An isoleucine on a loop of the target sat amid the binder's side chains, offering both a hydrophobic surface and a backbone hydrogen bond. The target was RPABC3, a subunit shared by RNA polymerases I, II and III, here from flowering plants.

Target sequence: MIILEDVFKVERLDPDGKKFDKVTRIEARSERFDMFMHLDVNTEIYPMKEGQKFTMALASTLNPDGTPDTGYYTPGNRKSLADKYEYVMHGKLYKISEDDPGRASKGSGKGVKAEIYVSFGGLLMMLKGDPSNLHQFDLDQRLFLCIRKL

Starting 90-residue minibinder: GIVVELINLLLKFMLQMGGVKVRRGDLIIYALPIDWREIFGIDDEYLIYFYEKEQRLFLYNRNTGEIREMSEEDMRKIISYLRKKIAENQ

The two are predicted to dock like this:
Amino acid sequence: MIILEDVFKVERLDPDGKKFDKVTRIEARSERFDMFMHLDVNTEIYPMKEGQKFTMALASTLNPDGTPDTGYYTPGNRKSLADKYEYVMHGKLYKISEDDPGRASKGSGKGVKAEIYVSFGGLLMMLKGDPSNLHQFDLDQRLFLCIRKL
Amino acid sequence: GIVVELINLLLKFMLQMGGVKVRRGDLIIYALPIDWREIFGIDDEYLIYFYEKEQRLFLYNRNTGEIREMSEEDMRKIISYLRKKIAENQ
């Protein structure tokens, strides 16, 4: 089941300098829900450039009907959400936080941003946005990140 | 056949192990977060190329650029390693 999907645009590559030859950290911002993201991408096999637009989805299962992922794959006979995307990684959400607790004390919740942190086998994501778009995530949740270039 | 069973088992464990999967048409490329020295005893690192329609697996050597088809021995070594690592992560 897709939990979150939006179109992102790469704003910067390796903003803190390149740490690994085959991995690029991208900074990207979403077009619909005003989300900001840092994401480590395996650019050895999936090149990214500034200005690149892409669809990104976070899903709890790759089964199109939303049923739990059994870990079994039968080539050719089973549809997967991954079939609609070019780049897929599997990982675990390890941290949830809020960006501005002082603004939350104003009683409205406006301006408060949620942050989720996911590790995909050592490739890291931080995703920041409106809590209404991010509150459905849980600590230790396993997630698929799926990308397709536009 | 036994080769098909090995391929399906490897694909299953790679999905469970995570890493990065990139589709380029019929070719699927896997970049696994694993220590290839523990598997093959050498310093080289690999990508796994899977040609889905042909059901054929290849090892792309990231250090040399050479590509070779996976033998049954290669598949068994990788499967054994992945099974162990998945069990350790429970």
């Amino acid at each position: 089941m897709i939990i979150l999907e939006d179109v992102f645009k790469v704003e910067r590559l390796d903003p803190d300098g390149k740490k690994f030859d085959k991995v690029t950290r991208i900074e990207a911002r979403s077009e619909r829900f005003d989300m900001f993201m840092h994401l480590d991408v395996n650019t050895e096999i999936y090149p990214m450039k500034e200005g690149q637009k892409f669809t990104m989805a976070l899903a709890s299962t790759l089964n199109p009907d939303g049923t739990p992922d059994t870990g079994y794959y039968t080539p050719g006979n089973r549809k997967s959400l991954a079939d609609k995307y070019e780049y897929v990684m599997h990982g675990k959400l390890y941290k949830i936080s809020e960006d501005d607790p002082g603004r939350a004390s104003k009683g409205s919740g406006k301006g408060v941003k949620a942050e989720i942190y996911v590790s995909f086998g050592g490739l890291l994501m931080m995703l920041k946005g409106d809590p209404s778009n991010l509150h459905q995530f849980d600590l230790d949740q396993r997630l698929f990140l799926c990308i397709r270039k536009l | 056949g036994i080769v098909v069973e090995l391929i399906n088992l490897l694909l299953k464990f790679m999905l469970q192990m995570g890493g990065v999967k990139v589709r380029r048409g019929d070719l699927i490329i896997y970049a696994l977060p694993i220590d290839w020295r523990e598997i093959f005893g050498i310093d080289d690192e690999y990508l796994i190329y899977f040609y889905e329609k042909e059901q054929r697996l290849f090892l792309y050597n990231r250090n040399t650029g050479e590509i070779r088809e996976m033998s049954e021995e290669d598949m068994r070594k990788i499967i054994s390693y992945l099974r162990k690592k998945i069990a350790e992560n429970q």

Every structure and binding effect here was computed, not measured.

That isoleucine was target Ile45. Beside it, the binder's first strand paired with the target strand carrying Glu86 to Val88, while the binder's first helix reached the target loop at Gly71. Each design made swaps in the baseline, the best binder up to that point. Residues below belong to the binder unless marked as the target's.

## Design 1: Leu15, Val22 and Glu52

The swaps were p.Leu15His, p.Val22Tyr and p.Glu52Lys. Val22, on the first strand, rested against target Ile45, Tyr46 and Tyr87. Helical Leu15 grazed target His90 and Phe144, and loop residue Glu52 had no lasting partner. Predicted binding was far weaker, and no reliable complex emerged. Tyrosine may have overfilled the valine's space, though it was not tested alone.

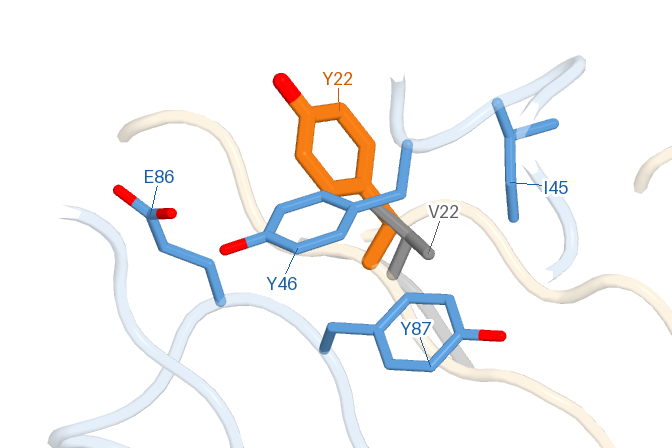
The p.Val22Tyr swap, old side chain gray and new orange, with target Ile45, Tyr46 and Tyr87 in blue. Dashes in these pictures mark polar contacts in a single prediction; only those that persist from model to model count as bonds in the text.

## Design 2: Arg24 and Leu47

Two strand positions changed, through p.Arg24Ala and p.Leu47Pro. Arg24 had hydrogen-bonded to the backbone of target Ile45, and Leu47 had leaned on the same residue. The design underperformed in silico. Both contacts vanished, although the first helix gained others. Proline, lacking an amide hydrogen, may also have disturbed the third strand.

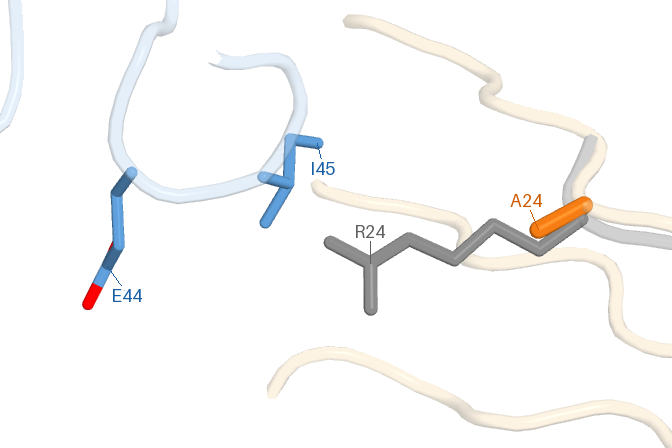
The p.Arg24Ala swap beside target Glu44 and Ile45.

## Design 3: Lys12 and Arg62

Here p.Lys12Ile accompanied p.Arg62Met. Helical Lys12 had touched target Gly71, while loop residue Arg62 formed a salt bridge with target Glu44, close to target Lys22. The pair was predicted to be deleterious. Ile12 added contact with target Tyr72, but Met62 kept only target Lys22. Losing the bridge plausibly outweighed any relief from charge repulsion.

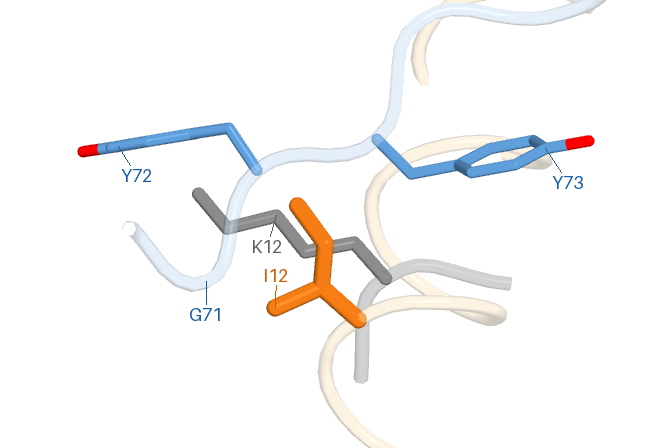
The p.Lys12Ile swap near target Gly71, Tyr72 and Tyr73.

## Design 4: Arg62

On its own, p.Arg62Leu replaced the partner of target Glu44. This design underperformed badly in silico and could not be placed with confidence. Leucine cannot pair with a carboxylate, which suggested that the salt bridge mattered.

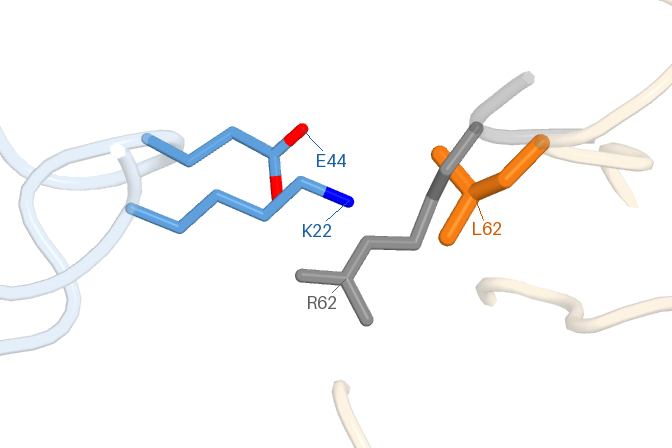
The p.Arg62Leu swap with target Lys22 and Glu44.

## Design 5: Arg24

The swap p.Arg24Lys preserved the charge of the residue bonded to the backbone of target Ile45. Predicted binding was weaker. Lys24 merely brushed that isoleucine and made no hydrogen bond, so arginine's reach and guanidinium group apparently supplied something that charge alone did not.

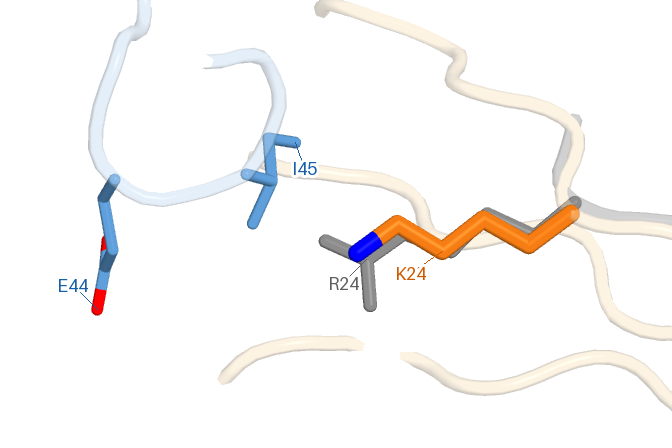
The p.Arg24Lys swap next to target Glu44 and Ile45.

## Design 6: Lys12 and Asp43

This design combined p.Lys12Gln, at the helix contact with target Gly71, and p.Asp43Glu, at a loop position without a stable partner. It outperformed the start in silico and became the baseline. Gln12 lay against target Tyr72 and Tyr73, hydrogen-bonding to the latter's backbone, while Glu43 stayed unengaged. An amide suits exposed loop backbone, making glutamine the likelier contributor, though neither swap was isolated.

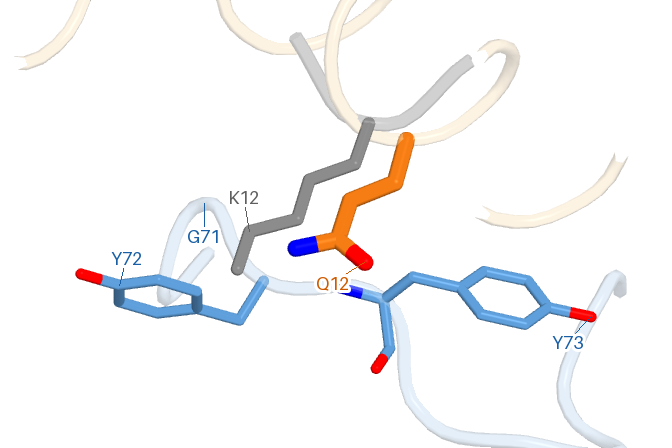
The p.Lys12Gln swap with target Gly71, Tyr72 and Tyr73.

## Design 7: Gly18 and Val22

Next came p.Gly18Asn, in a loop skimming target His90, and p.Val22Phe, against target Ile45, Tyr46 and Tyr87. The combination was predicted to be strongly deleterious. The binder shifted: Phe22 traded target Tyr87 for target Glu86, Asn18 met target Gly121, and Gln12 lost its tyrosine packing. The bulky ring may have pushed the strand out of place.

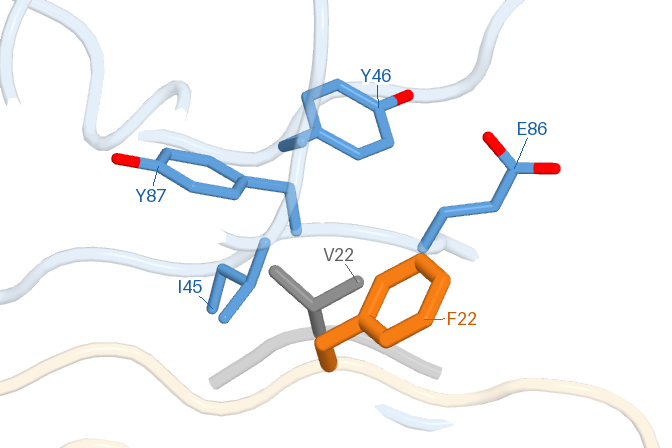
The p.Val22Phe swap among target Ile45, Tyr46, Glu86 and Tyr87.

## Design 8: Gln16

In the first helix, p.Gln16Arg replaced a residue that touched target Gly71 and bonded to its backbone. The swap was predicted to be neutral and was not kept. Arginine reproduced both contacts, presumably because either side chain can donate a hydrogen bond.

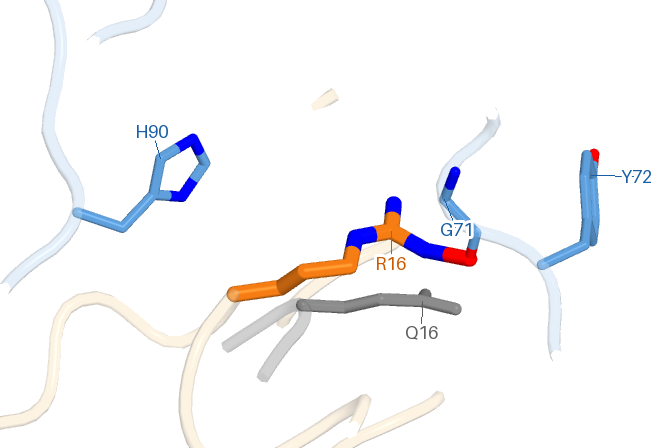
The p.Gln16Arg swap near target Gly71, Tyr72 and His90.

## Design 9: Gln12, Lys21 and Val22

The swaps p.Gln12Tyr, p.Lys21Gly and p.Val22Trp came together. Gln12 had engaged target Tyr72 and Tyr73, Lys21 had paired backbones with target Val88, and Val22 had nestled beside target Ile45. Predicted binding fell sharply, leaving no trustworthy arrangement. Tryptophan's bulk and glycine's flexibility could each have upset the strand pairing.

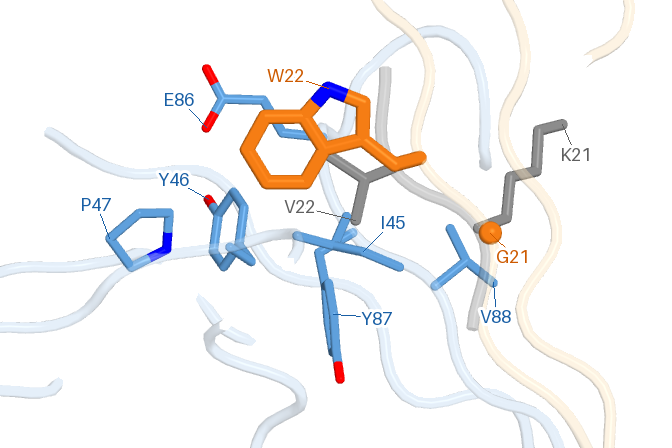
The p.Val22Trp and p.Lys21Gly swaps with target Ile45, Tyr46, Tyr87 and Val88.

## Design 10: Arg62

With p.Arg62Trp, an aromatic ring replaced the arginine bridging to target Glu44. Predicted binding was much weaker. Trp62 still touched that glutamate, and binder Glu45 gained a bridge to target Lys22, but Ile29 left target Ile45. Packing seemed a poor substitute for the original charge pair.

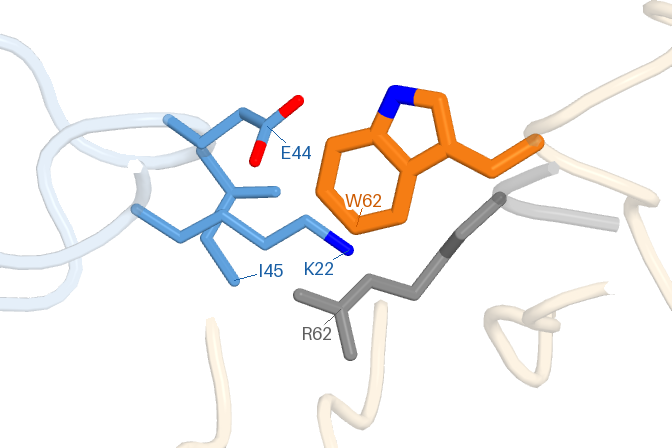
The p.Arg62Trp swap beside target Lys22, Glu44 and Ile45.

## Design 11: Gln16 and Val20

Here p.Gln16Tyr altered a partner of target Gly71, and p.Val20Ile enlarged a strand residue lying on target Asn42, Tyr87 and Met89. The design roughly matched the baseline in silico and was set aside. Tyr16 exchanged its backbone bond for one to target Asp69 and reached target His90 and Phe144, while Ile20 added target Leu123. The broader contact did not explain the flat result.

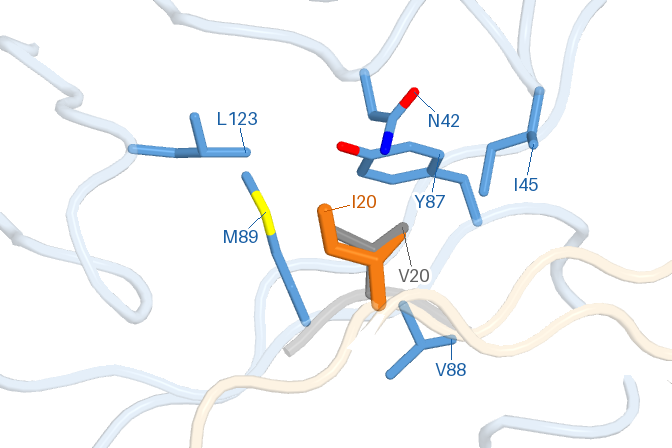
The p.Val20Ile swap among target Asn42, Tyr87, Met89 and Leu123.

## Design 12: Leu11

The lone swap p.Leu11Met changed a first-helix residue with no persistent target contact. It was predicted to be beneficial and entered the baseline. Met11 only grazed target Gly71, but Ile7 now met target Tyr73, and Asn8 bonded to that tyrosine's backbone and touched target Tyr72. Gln12 lost its packing on both tyrosines, and Val20 left target Asn42. Flexible methionine may have helped indirectly by letting the helix resettle.

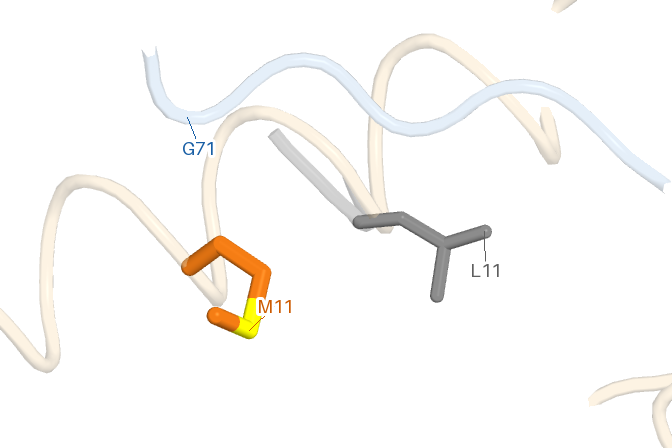
The p.Leu11Met swap near target Gly71, with the old binder laid onto the new pose.

## Design 13: Leu15, Lys21 and Phe50

This design carried p.Leu15Asn, p.Lys21Ser and p.Phe50Val. Leu15 had lain against target His90 and Phe144, Lys21 had paired with target Val88, and third-strand Phe50 had touched target Tyr73. It underperformed heavily in silico. Ser21 kept the pairing, but Val50 lost the tyrosine, and Asn15 gave up packing on target His90 while bonding to target Asp69. Reduced hydrophobic contact was a plausible cause, though no single swap could be blamed.

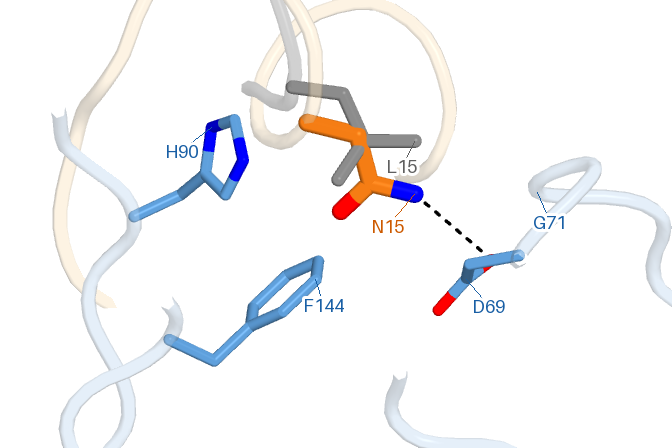
The p.Leu15Asn swap with target Asp69, His90 and Phe144.

## Design 14: Asn8 and Tyr46

The swaps were p.Asn8Asp, at the helix contact with target Tyr72 and Tyr73, and p.Tyr46Leu, at a third-strand position with no regular partner. Predicted binding was far weaker. Asp8 still touched target Tyr73 but lost the backbone bond, perhaps because aspartate cannot donate as asparagine does. Leu46 remained unengaged, although it might have altered the binder's fold.

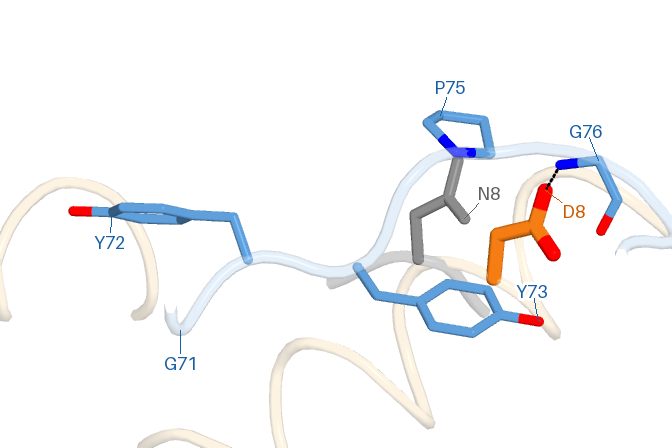
The p.Asn8Asp swap beside target Tyr72, Tyr73 and Pro75.

## Design 15: Lys21

The swap p.Lys21Ile put a branched hydrophobic residue where lysine had paired with target Val88. Predicted binding was essentially unchanged, and the baseline stood. The pairing survived, as expected of a backbone interaction and a residue comfortable in strands.

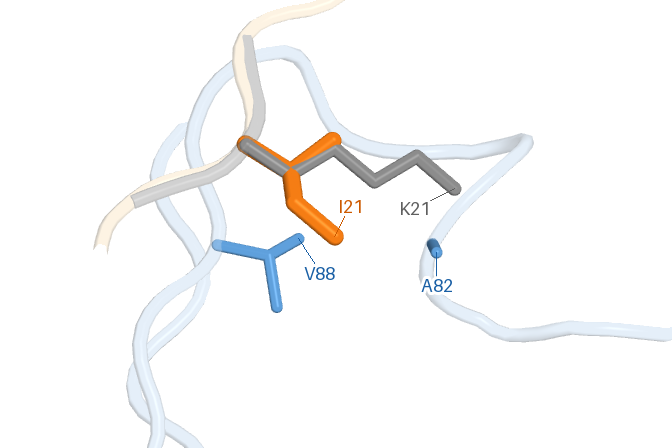
The p.Lys21Ile swap near target Ala82 and Val88.

## Design 16: Leu15, Leu47 and Glu52

Here p.Leu15His joined p.Leu47Phe and p.Glu52Ser. Leu15 had contacted target His90 and Phe144, Leu47 had touched target Ile45, and Glu52 by now hydrogen-bonded to target Tyr73. The set was predicted to be deleterious. His15 kept its partners and Phe47 added target Glu44, but Ser52 lost the tyrosine. That loss, or greater polarity at position 15, may have been responsible.

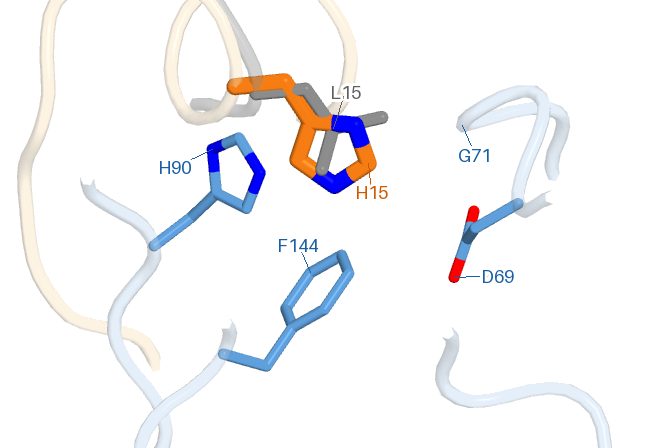
The p.Leu15His swap with target Asp69, His90 and Phe144.

## Design 17: Gln12, Val20 and Arg23

This design introduced p.Gln12Tyr, p.Val20Trp and p.Arg23Asp. Gln12 had skimmed target Gly71, and Val20 had sat against target Ile45, Tyr87 and Met89. Arg23 had paired backbones with target Glu86 and bridged to target Asp83. The design fell far below the baseline in silico, with no dependable binding mode. Crowding at position 20 and repulsion between aspartates were both plausible causes.

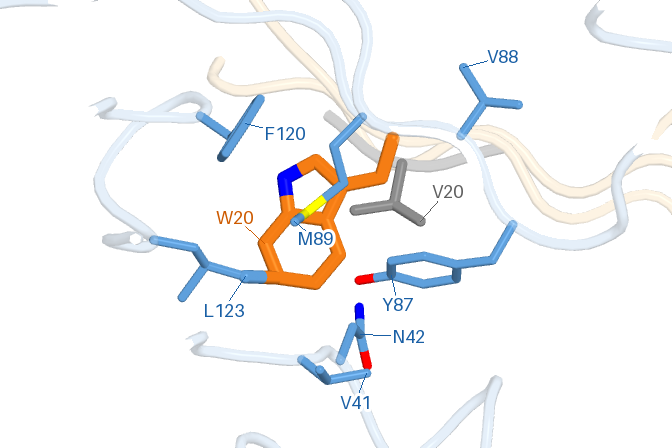
The p.Val20Trp swap among target Asn42, Tyr87, Met89 and Leu123.

## Design 18: Asn8, Val22 and Leu47

The swap p.Asn8Tyr replaced the amide bonded to target Tyr73, while p.Val22Tyr and p.Leu47Phe enlarged neighbours of target Ile45. Together they were predicted to be severely deleterious, and no convincing complex formed. Every design with an aromatic residue at position 22 had fared similarly, suggesting limited room, although each carried other swaps.

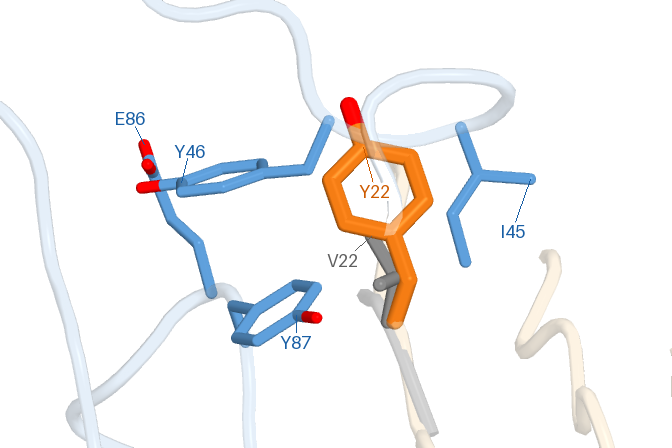
The p.Val22Tyr swap against target Ile45, Tyr46, Glu86 and Tyr87.

## Design 19: Lys21, Glu38 and Ser71

The swaps were p.Lys21Arg, at the pairing with target Val88, plus p.Glu38Lys in the second helix and p.Ser71Thr in a loop, where neither old residue had a steady partner. Predicted binding was stronger, and all three were kept. Arg21 retained the pairing, bonded to the backbone of target Ala82 and formed a salt bridge with target Asp83. Lys38 and Thr71 stayed unengaged, so arginine offered the likeliest explanation, though it was not tested alone.

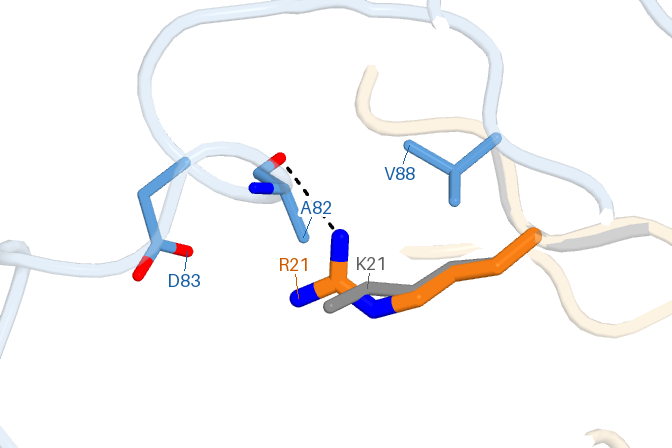
The p.Lys21Arg swap with target Ala82, Asp83 and Val88.

## What the predictions favored

Design 19 was the best overall and far outperformed the start in silico, with a confidently modelled interface. It carried p.Leu11Met, p.Lys12Gln, p.Lys21Arg, p.Glu38Lys, p.Asp43Glu and p.Ser71Thr.

Final sequence: GIVVELINLLMQFMLQMGGVRVRRGDLIIYALPIDWRKIFGIEDEYLIYFYEKEQRLFLYNRNTGEIREMTEEDMRKIISYLRKKIAENQ

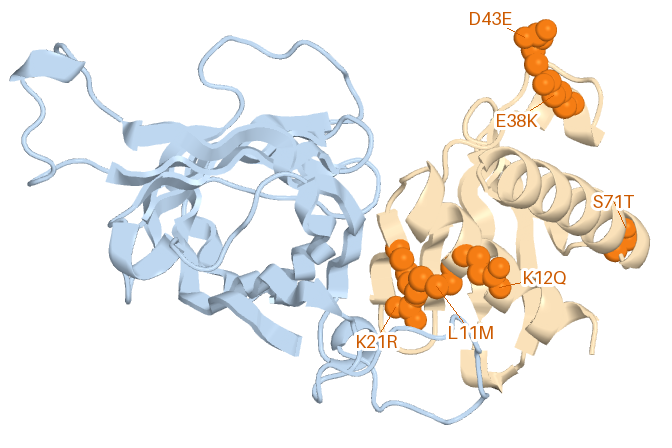
The final complex, target pale blue and binder pale orange, with side chains that differ from the start as orange spheres.

The predictions favored a binder strand paired with target Glu86 and Val88, with compact hydrophobic residues at positions 20 and 22 joining Ile29 and Leu47 around target Ile45. Arginine suited the polar rim: at 21 and 23 for target Asp83, at 24 for the backbone of target Ile45, and at 62 for target Glu44. Around target Tyr73, the favored arrangement had an amide at 8, an aromatic ring at 50 and glutamate at 52, with methionine at 11 apparently helping to seat the helix. Leucine at 15 covered target His90 and Phe144, while position 16 tolerated variety.

The predictions argued most directly against replacing Arg24 or Arg62. Combined swaps also warned against aromatic residues at 20 or 22, polar residues at 15, aspartate at 8 or 23, and proline at 47.